Client: The target is putative 2'-deoxynucleoside 5'-phosphate N-hydrolase 1 from Methanosarcinaceae.

Target sequence: MKVFFSGSIRGGRELLSVYQYLCTLIASLGHKVLSEHVADSELENIESLMTEQEIFARDMSLLEHSECLIAEVTIPSIGVGYEICSAVQRNMPVLCLYKAGSNVSAMIQGNPGVIVQQYSAMEDLKIILASFFQHVGQKYVDNG

Starting antibody Fv: VH: EVTLKESGPALVKPTQTLTLTCTFSGFSLSDADSIVGWIRQPPGKALEWLANIVIFDIKFYNPSLKNRLTISKDTSKNQVVLTMTNMDPVDTATYYCARVKTNYLDVWGQGTMVTVSS VL: DIQMTQSPSSLSASVGDRVTITCLASEDIYGYLAWYQQKPGKAPKLLIYAARVLQSGVPSRFSGSGSGTDYTLTISSLQPEDFATYYCQQGDYYSMTFGGGTKVEIK

The two are predicted to dock like this:
């Protein structure tokens, strides 16, 4: 599947290593991350050459070409929230992941359009991702 | 400063297994954004990607060569090892290791020439 | 597998000329394109990543552009030290492919 991975950019980069691991896991499970820049340690340099309009257009184009969205939502981010909402409105499968003990918005926790999963350890992430892709794959096979 | 250096035999006979070691410094494979890849270049020809090894021992191989390649790491020694089975004269090339950032190679080793002949 | 078609395969130009090298991908690569310079007997050196971003220490006469499947490396004023072979490369977490290379010769 083509996957839009969403993680905090302007809300903070403390979890960059988690984003990189998630993107690597998604790839190792046989899926393609279209939003690879979200996990790139050089993202500030990449975006310094882009206008706000170019950044928005790139991210919306990547979302439009994606078949599902996977977000890490531990760090509050307006951009991540916007992307989740856009994916739900497009009827895309959406998985939201957060670190145990985090205060995650009701706009995510209470959203019936998303699957929300807590993780405590990095080993949890592989299991959660594998389960999500099995669920999405089973659903699409049944429908078609 | 980030550096990488390839080591291994300069000459290999057909059908033998090639083993190359990449020794690096200035970063650690336990760092989340640190990936080591292998690339080769036959004399006078283009670059060809072989394999990447990523955090948590996740590995990716060039599909055309996957049956012949094995990549591994020794984090305690800052080493990555590539093995390639059933060497043939067409595999004669300079072999590079490099640091990979997500989807591009920002630092390269100097390369090691491997000749495959009887 | 994504195929990268690089053109021209070689060119000759004079010092001071504007040089343009093109790379075509077989499918959309979403701007995830790098350019490398390789001098004879040396390892490749990263020039540009993410289609447009100059690597630290690369002269400003080098620039990258493009989107979708079509990408371009430009040298605005060719210098004698720019004699080299240039490669484009696309990649993601699980595969990487290079263009066939462009040899730039100084007249």
């Amino acid at each position: 599947m083509k996957v839009f991975f969403s993680g905090s950019i302007r809300g903070g980069r403390e979890l960059l290593s988690v984003y990189q691991y998630l993107c690597t896991l998604i790839a190792s499970l046989g899926h393609k991350v279209l939003s690879e820049h979200v996990a790139d340690s050089e993202l500030e340099n990449i975006e310094s050459l882009m206008t706000e309009q170019e950044i928005f257009a790139r991210d919306m184009s990547l979302l439009e070409h994606s078949e599902c969205l996977i977000a890490e939502v531990t760090i509050p981010s307006i951009g991540v929230g916007y992307e989740i909402c856009s994916a739900v409105q497009r009827n895309m499968p959406v998985l939201c992941l957060y670190k145990a003990g985090s205060n995650v918005s009701a706009m995510i926790q209470g959203n019936p359009g998303v699957i929300v999963q807590q993780y405590s350890a990095m080993e949890d992430l592989k299991i959660i991702l594998a389960s999500f892709f099995q669920h999405v794959g089973q659903k699409y096979v049944d429908n078609g | 400063e980030v550096t990488l250096k390839e080591s291994g035999p300069a000459l290999v006979k057909p059908t033998q297994t090639l083993t190359l070691t990449c020794t690096f410094s200035g970063f650690s494979l336990s760092d989340a954004d640190s990936i080591v890849g292998w690339i080769r270049q036959p004399p006078g020809k283009a670059l060809e990607w072989l394999a990447n090894i990523v955090i948590f021992d996740i590995k990716f191989y060039n599909p055309s060569l996957k049956n012949r390649l094995t990549i591994s790491k020794d984090t305690s020694k800052n080493q990555v090892v590539l093995t390639m089975t059933n060497m043939d004269p067409v595999d004669t090339a300079t072999y590079y290791c490099a640091r990979v950032k997500t989807n591009y190679l920002d630092v390269w080793g100097q390369g090691t020439m491997v000749t495959v002949s009887s | 597998d994504i195929q990268m078609t690089q053109s021209p395969s070689s060119l000759s130009a004079s010092v001071g000329d504007r040089v343009t090298i093109t790379c075509l991908a077989s499918e959309d690569i979403y701007g995830y394109l790098a350019w490398y310079q390789q001098k004879p007997g040396k390892a490749p050196k990263l020039l540009i990543y993410a289609a447009r971003v100059l690597q630290s220490g690369v002269p400003s006469r080098f620039s990258g552009s493009g989107s979708g499947t079509d990408y371009t490396l430009t040298i605005s004023s060719l210098q004698p030290e720019d004699f080299a072979t240039y490669y484009c490369q696309q990649g993601d977490y699980y595969s990487m492919t290079f263009g066939g290379g462009t040899k730039v010769e100084i007249k």

Consultant: Every structure and binding outcome here is a computational prediction, not an assay measurement.

Client: With each chain numbered sequentially, how does the first trial, VH T102S, fare?

Consultant: It ranks lower than the start, which remains the parent sequence, meaning the best design so far. VH Thr102 in CDR-H3 rests against target Asp40, and so does serine. Threonine's extra methyl may help shape the loop, but the contacts do not explain the drop.

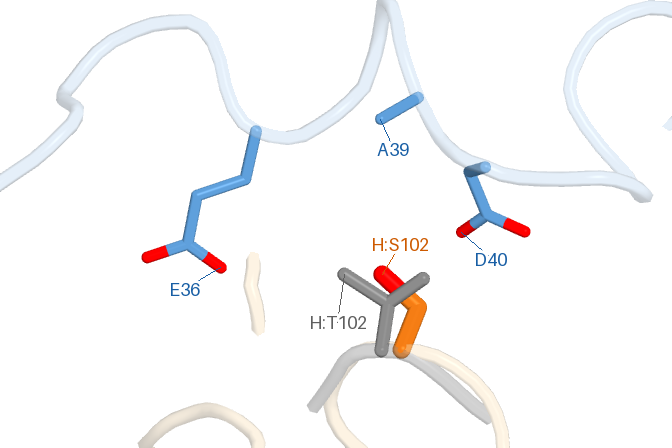
VH T102S, with the old side chain gray, the new one orange, and target Glu36, Ala39 and Asp40 blue. Throughout, dashed lines are the polar contacts of just the one model drawn; the text goes by what most predictions agree on, which may be fewer bonds.

Client: What about VH A32L in CDR-H1?

Consultant: It underperforms in silico. Leucine meets target Ser17 just as alanine does, so the added bulk finds no new partner. Elsewhere, VL Asp92 loses its salt bridge to target Lys32, which may account for the cost.

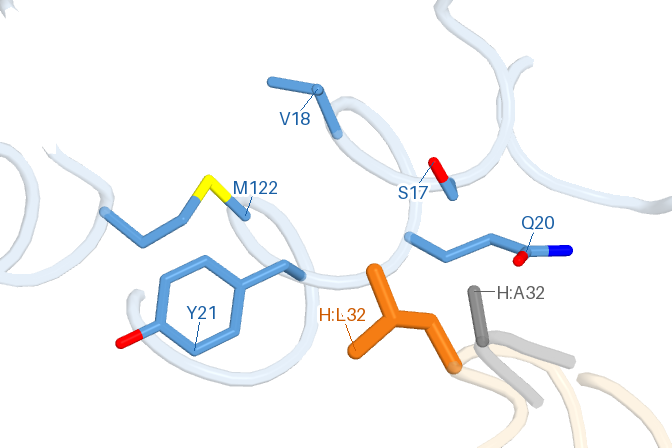
VH A32L beside target Ser17, Gln20 and Tyr21.

Client: And VL Y94R in CDR-L3?

Consultant: That ranks far lower. VL Tyr94 lies against target Ala27 and Lys32, whereas the arginine variant has no reliably predicted placement on the target. A positive charge near that lysine could be repelled, though this is only an inference.

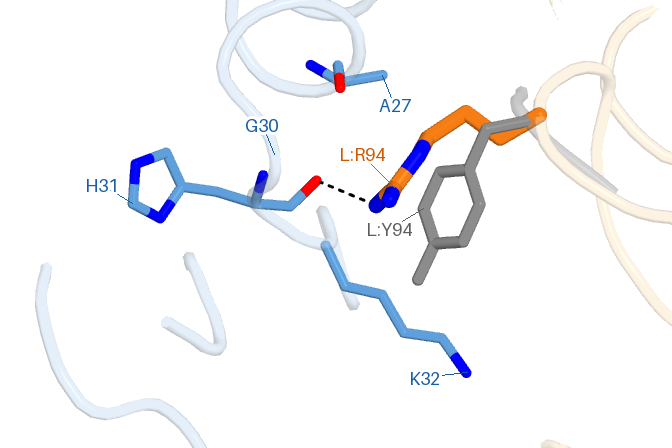
VL Y94R with target Ala27, His31 and Lys32.

Client: How does VH T102Y compare?

Consultant: It ranks lower than the parent sequence. Tyrosine keeps threonine's contact with target Asp40 and also reaches Gln20 and Ala39, so touching more surface is not enough. Since serine also falls short, threonine's compact, branched shape may suit this spot.

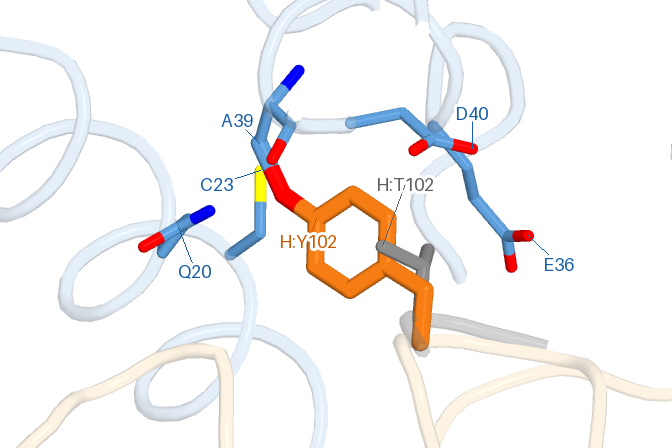
VH T102Y among target Gln20, Ala39 and Asp40.

Client: What does VL Y30I do in CDR-L1?

Consultant: This replacement underperforms in silico. VL Tyr30 covers target Leu34, Leu62 and His65. Isoleucine retains the leucines but misses the histidine, and the salt bridge from VL Asp92 to target Lys32 disappears. The patch seems to need reach as well as hydrophobicity.

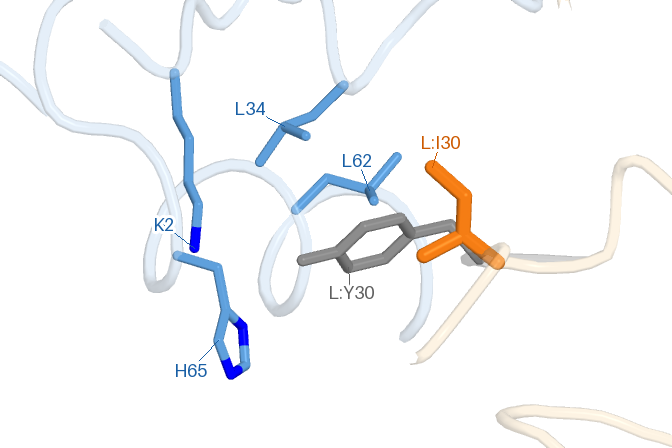
VL Y30I facing target Leu34, Leu62 and His65.

Client: Where does VH F60H in CDR-H2 land?

Consultant: Lower than the parent sequence. VH Phe60 sits against target Thr24, Ala27 and Ser28, while histidine makes no lasting contact. VL Tyr30 also loses touch with target Leu34. A smaller, more polar ring probably covers this stretch of helix less well.

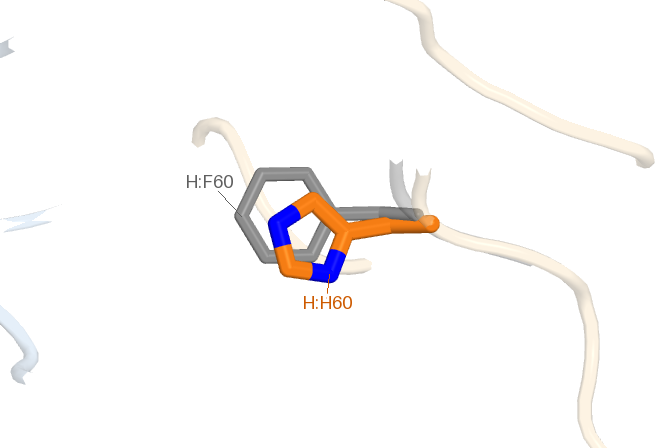
VH F60H, with the old binder overlaid on the new pose and no target residue near enough to draw.

Client: What happens with VH K101Y in CDR-H3?

Consultant: It underperforms by a wide margin in silico. Tyrosine preserves lysine's hydrogen bond to target Ser41 and adds contact with Glu42. Farther off, VH Ala32 leaves target Ser17, and VL Tyr93 trades contact with target Cys23 for a hydrogen bond to Thr24. Removing a positive charge beside target Asp40 and Glu42 may be the cause, as may those distant shifts.

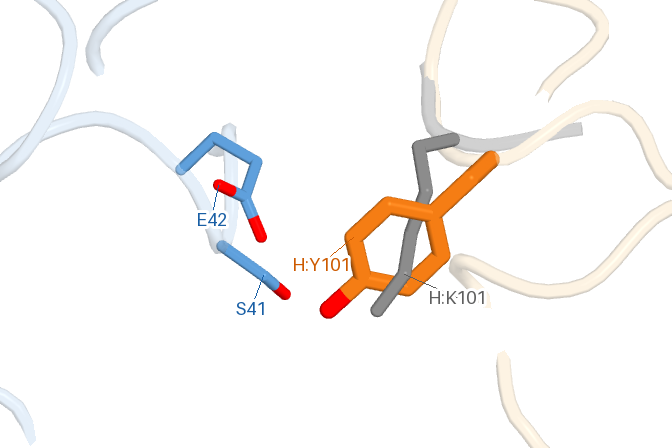
VH K101Y next to target Ser41 and Glu42.

Client: And the framework replacement VL Y49R?

Consultant: The variant ranks far lower. VL Tyr49 leans on target Glu42 and Ile46, and with arginine the modelled complex becomes too uncertain to read contacts from. Arginine could in principle pair with the glutamate, but the ring's fit against the isoleucine may matter more.

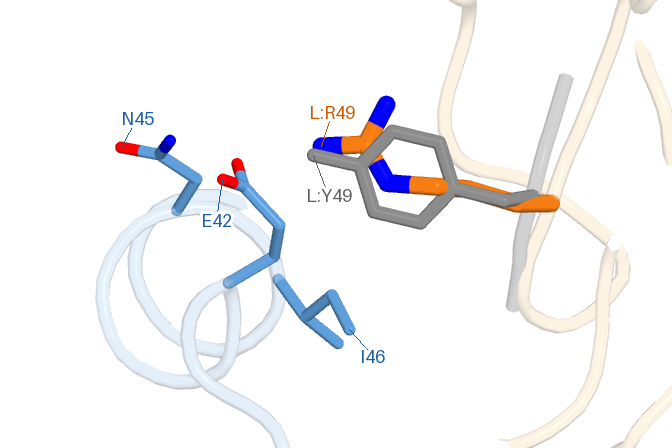
VL Y49R with target Glu42, Asn45 and Ile46.

Client: How does VH Y104R in CDR-H3 fare?

Consultant: It outperforms the parent sequence in silico and is carried forward. The hydrogen bond from VH Tyr104 to target Asp40 becomes a salt bridge with arginine, and VH Asp33 gains packing against target Gln20. Matching this acidic loop with a positive charge is the likely benefit, consistent with the cost of replacing VH Lys101.

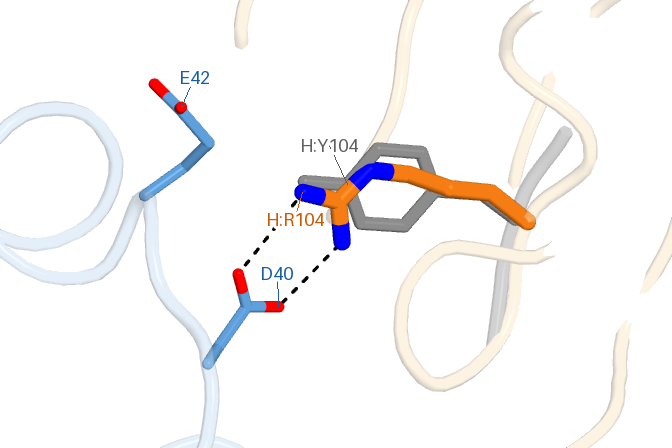
VH Y104R beside target Asp40 and Glu42.

Client: On that background, what about VL Y32L in CDR-L1?

Consultant: It ranks lower. VL Tyr32 hydrogen-bonds to the target backbone at Leu34, Glu36 and His37, and to the His37 side chain, while resting on Glu36. Leucine keeps only the packing against Glu36. Although VL Tyr30 gains contact with target His65, a side chain unable to hydrogen-bond appears ill suited to this polar site.

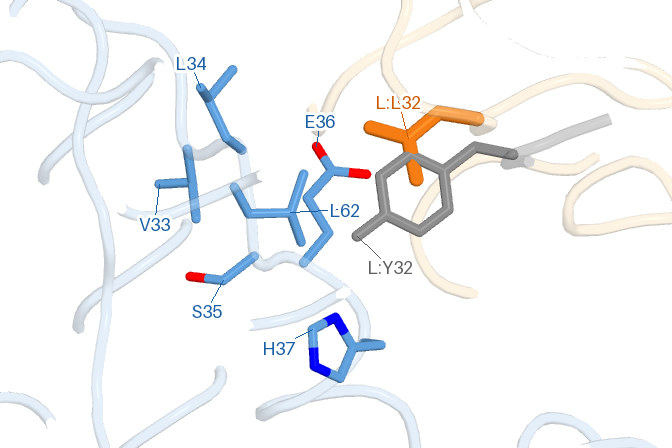
VL Y32L among target Leu34, Glu36 and His37.

Client: What comes of VL Y94S?

Consultant: This trial ranks higher, so the replacement joins VH Y104R in the parent sequence. Tyrosine presses against target Ala27, which serine only grazes, and VL Tyr30 picks up target His65. The contacts do not settle the cause. Given arginine's result, a small, neutral residue may simply be easier to accommodate here.

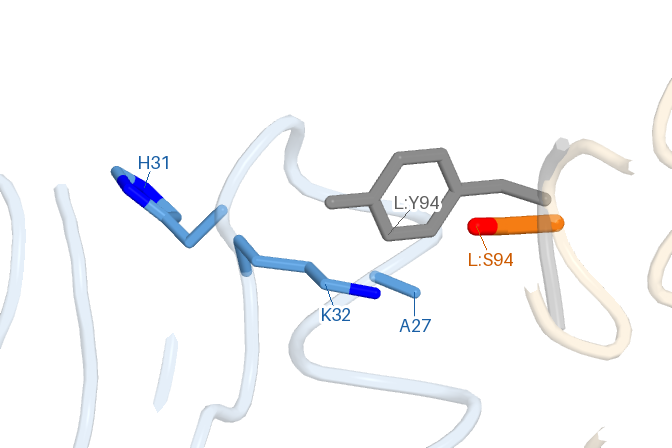
VL Y94S near target Ala27, His31 and Lys32.

Client: How does VL Y30R compare?

Consultant: It ranks about level, and tyrosine stays. Arginine keeps contact with target Leu34 and Leu62, loses His65, and adds a hydrogen bond to the Leu34 backbone and a salt bridge to Glu36. However, it brings positive charge close to target Lys32. VL Arg52 also loses its salt bridge to target Glu54, and VL Tyr93 its hydrogen bond to the backbone of target Cys23. The gains and losses plausibly cancel.

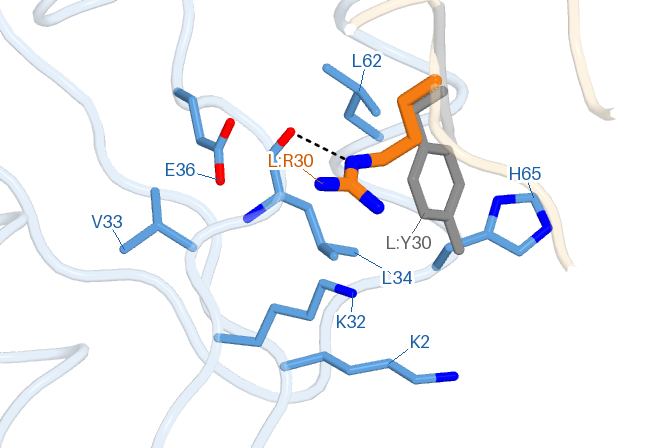
VL Y30R with target Lys32, Leu34, Glu36, Leu62 and His65.

Client: And VH I55W in CDR-H2?

Consultant: In silico it outperforms the parent sequence, and it is kept. Isoleucine only brushes target Tyr21, while tryptophan lightly skims Ser17, Tyr21 and Met122. VL Tyr93 meanwhile loses its packing against target Cys23. The broad ring may cover more of the surface, but such faint contacts leave the explanation uncertain.

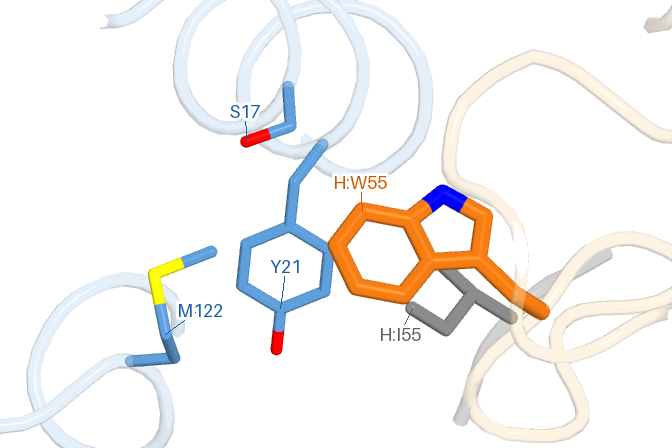
VH I55W facing target Ser17, Tyr21 and Met122.

Client: What does VL Y30P do?

Consultant: Proline ranks lower. It scarcely reaches target Leu34 and Leu62 and loses His65, all of which tyrosine covers. As with isoleucine, short reach is a likely problem, and proline may also constrain the loop's backbone.

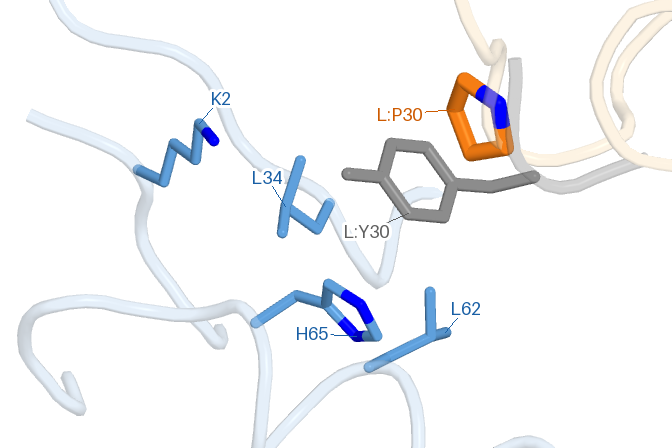
VL Y30P beside target Leu34, Leu62 and His65.

Client: Where does VL Y32E land?

Consultant: Roughly even with the parent sequence, so it is not adopted. Glutamate gives up tyrosine's hydrogen bonds to target Leu34, Glu36 and His37, forming a salt bridge with Lys32 while sitting near the like-charged Glu36. VH Thr102 gains contact with target Glu36 and a hydrogen bond to Asp40, and VL Tyr93 bonds to target Glu36. In exchange, VH Asn103 loses target Glu36 and VL Ala50 loses target Ile46. New polar pairings seem to compensate in a way leucine cannot.

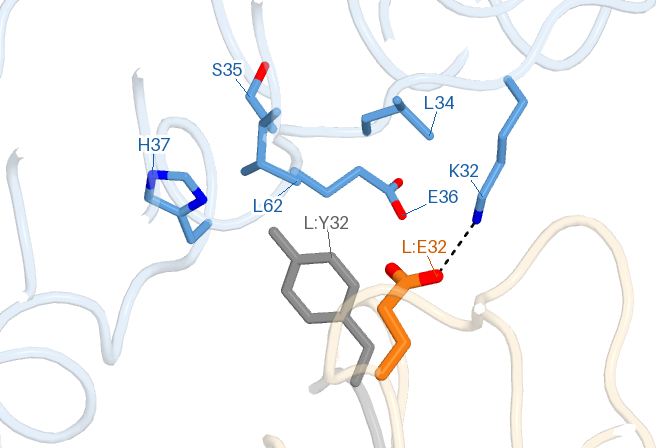
VL Y32E among target Lys32, Leu34, Glu36 and His37.

Client: How does VL Y30W fare?

Consultant: The ranking is essentially unchanged, and the parent sequence keeps tyrosine. Tryptophan holds on to target Leu62 and His65 and exchanges Leu34 for Ser61. Another large aromatic ring apparently covers this patch about as well.

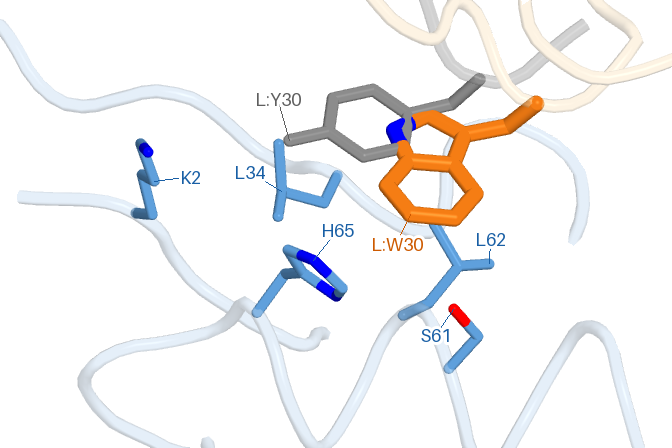
VL Y30W with target Leu34, Ser61, Leu62 and His65.

Client: Which design is best overall?

Consultant: The one carrying VH I55W + VH Y104R + VL Y94S. It ranks far higher than the start, and its interface is predicted with confidence.

Its sequence is: VH: EVTLKESGPALVKPTQTLTLTCTFSGFSLSDADSIVGWIRQPPGKALEWLANIVWFDIKFYNPSLKNRLTISKDTSKNQVVLTMTNMDPVDTATYYCARVKTNRLDVWGQGTMVTVSS VL: DIQMTQSPSSLSASVGDRVTITCLASEDIYGYLAWYQQKPGKAPKLLIYAARVLQSGVPSRFSGSGSGTDYTLTISSLQPEDFATYYCQQGDYSSMTFGGGTKVEIK

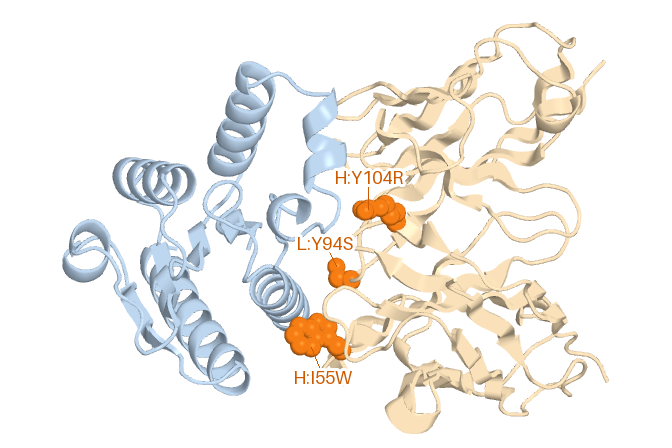
The whole final complex, with the target pale blue, the binder pale orange and the side chains that differ from the start as orange spheres.

Client: What does this target want from a binder?

Consultant: The predictions favor positive and polar side chains in CDR-H3 facing the target's acidic stretch: VH Arg104 at Asp40, VH Lys101 at Ser41 and VH Asn103 at Glu36, with VH Thr102 retained. They favor a hydrophobic CDR-H2, where VH Val54, Phe56, Ile58 and Phe60 cover the target helix from Tyr21 to Ser28, with VH Trp55 alongside.

In VL, they favor a long or aromatic side chain at position 30 for the patch around target Leu62, a polar group at 32, tyrosine at 49 against target Glu42 and Ile46, and a small serine at 94. VL Asp92 pairs with target Lys32 and VL Tyr93 bonds to the target's helical backbone, though no trial varies either.

The predictions argue against arginine at VL 49 or 94, isoleucine or proline at VL 30, and leucine at VL 32. In VH, they disfavor leucine at 32, histidine at 60, tyrosine at 101, and serine or tyrosine at 102. Added charge or bulk appears to help only where it suits the neighboring residues and leaves the main contacts in place.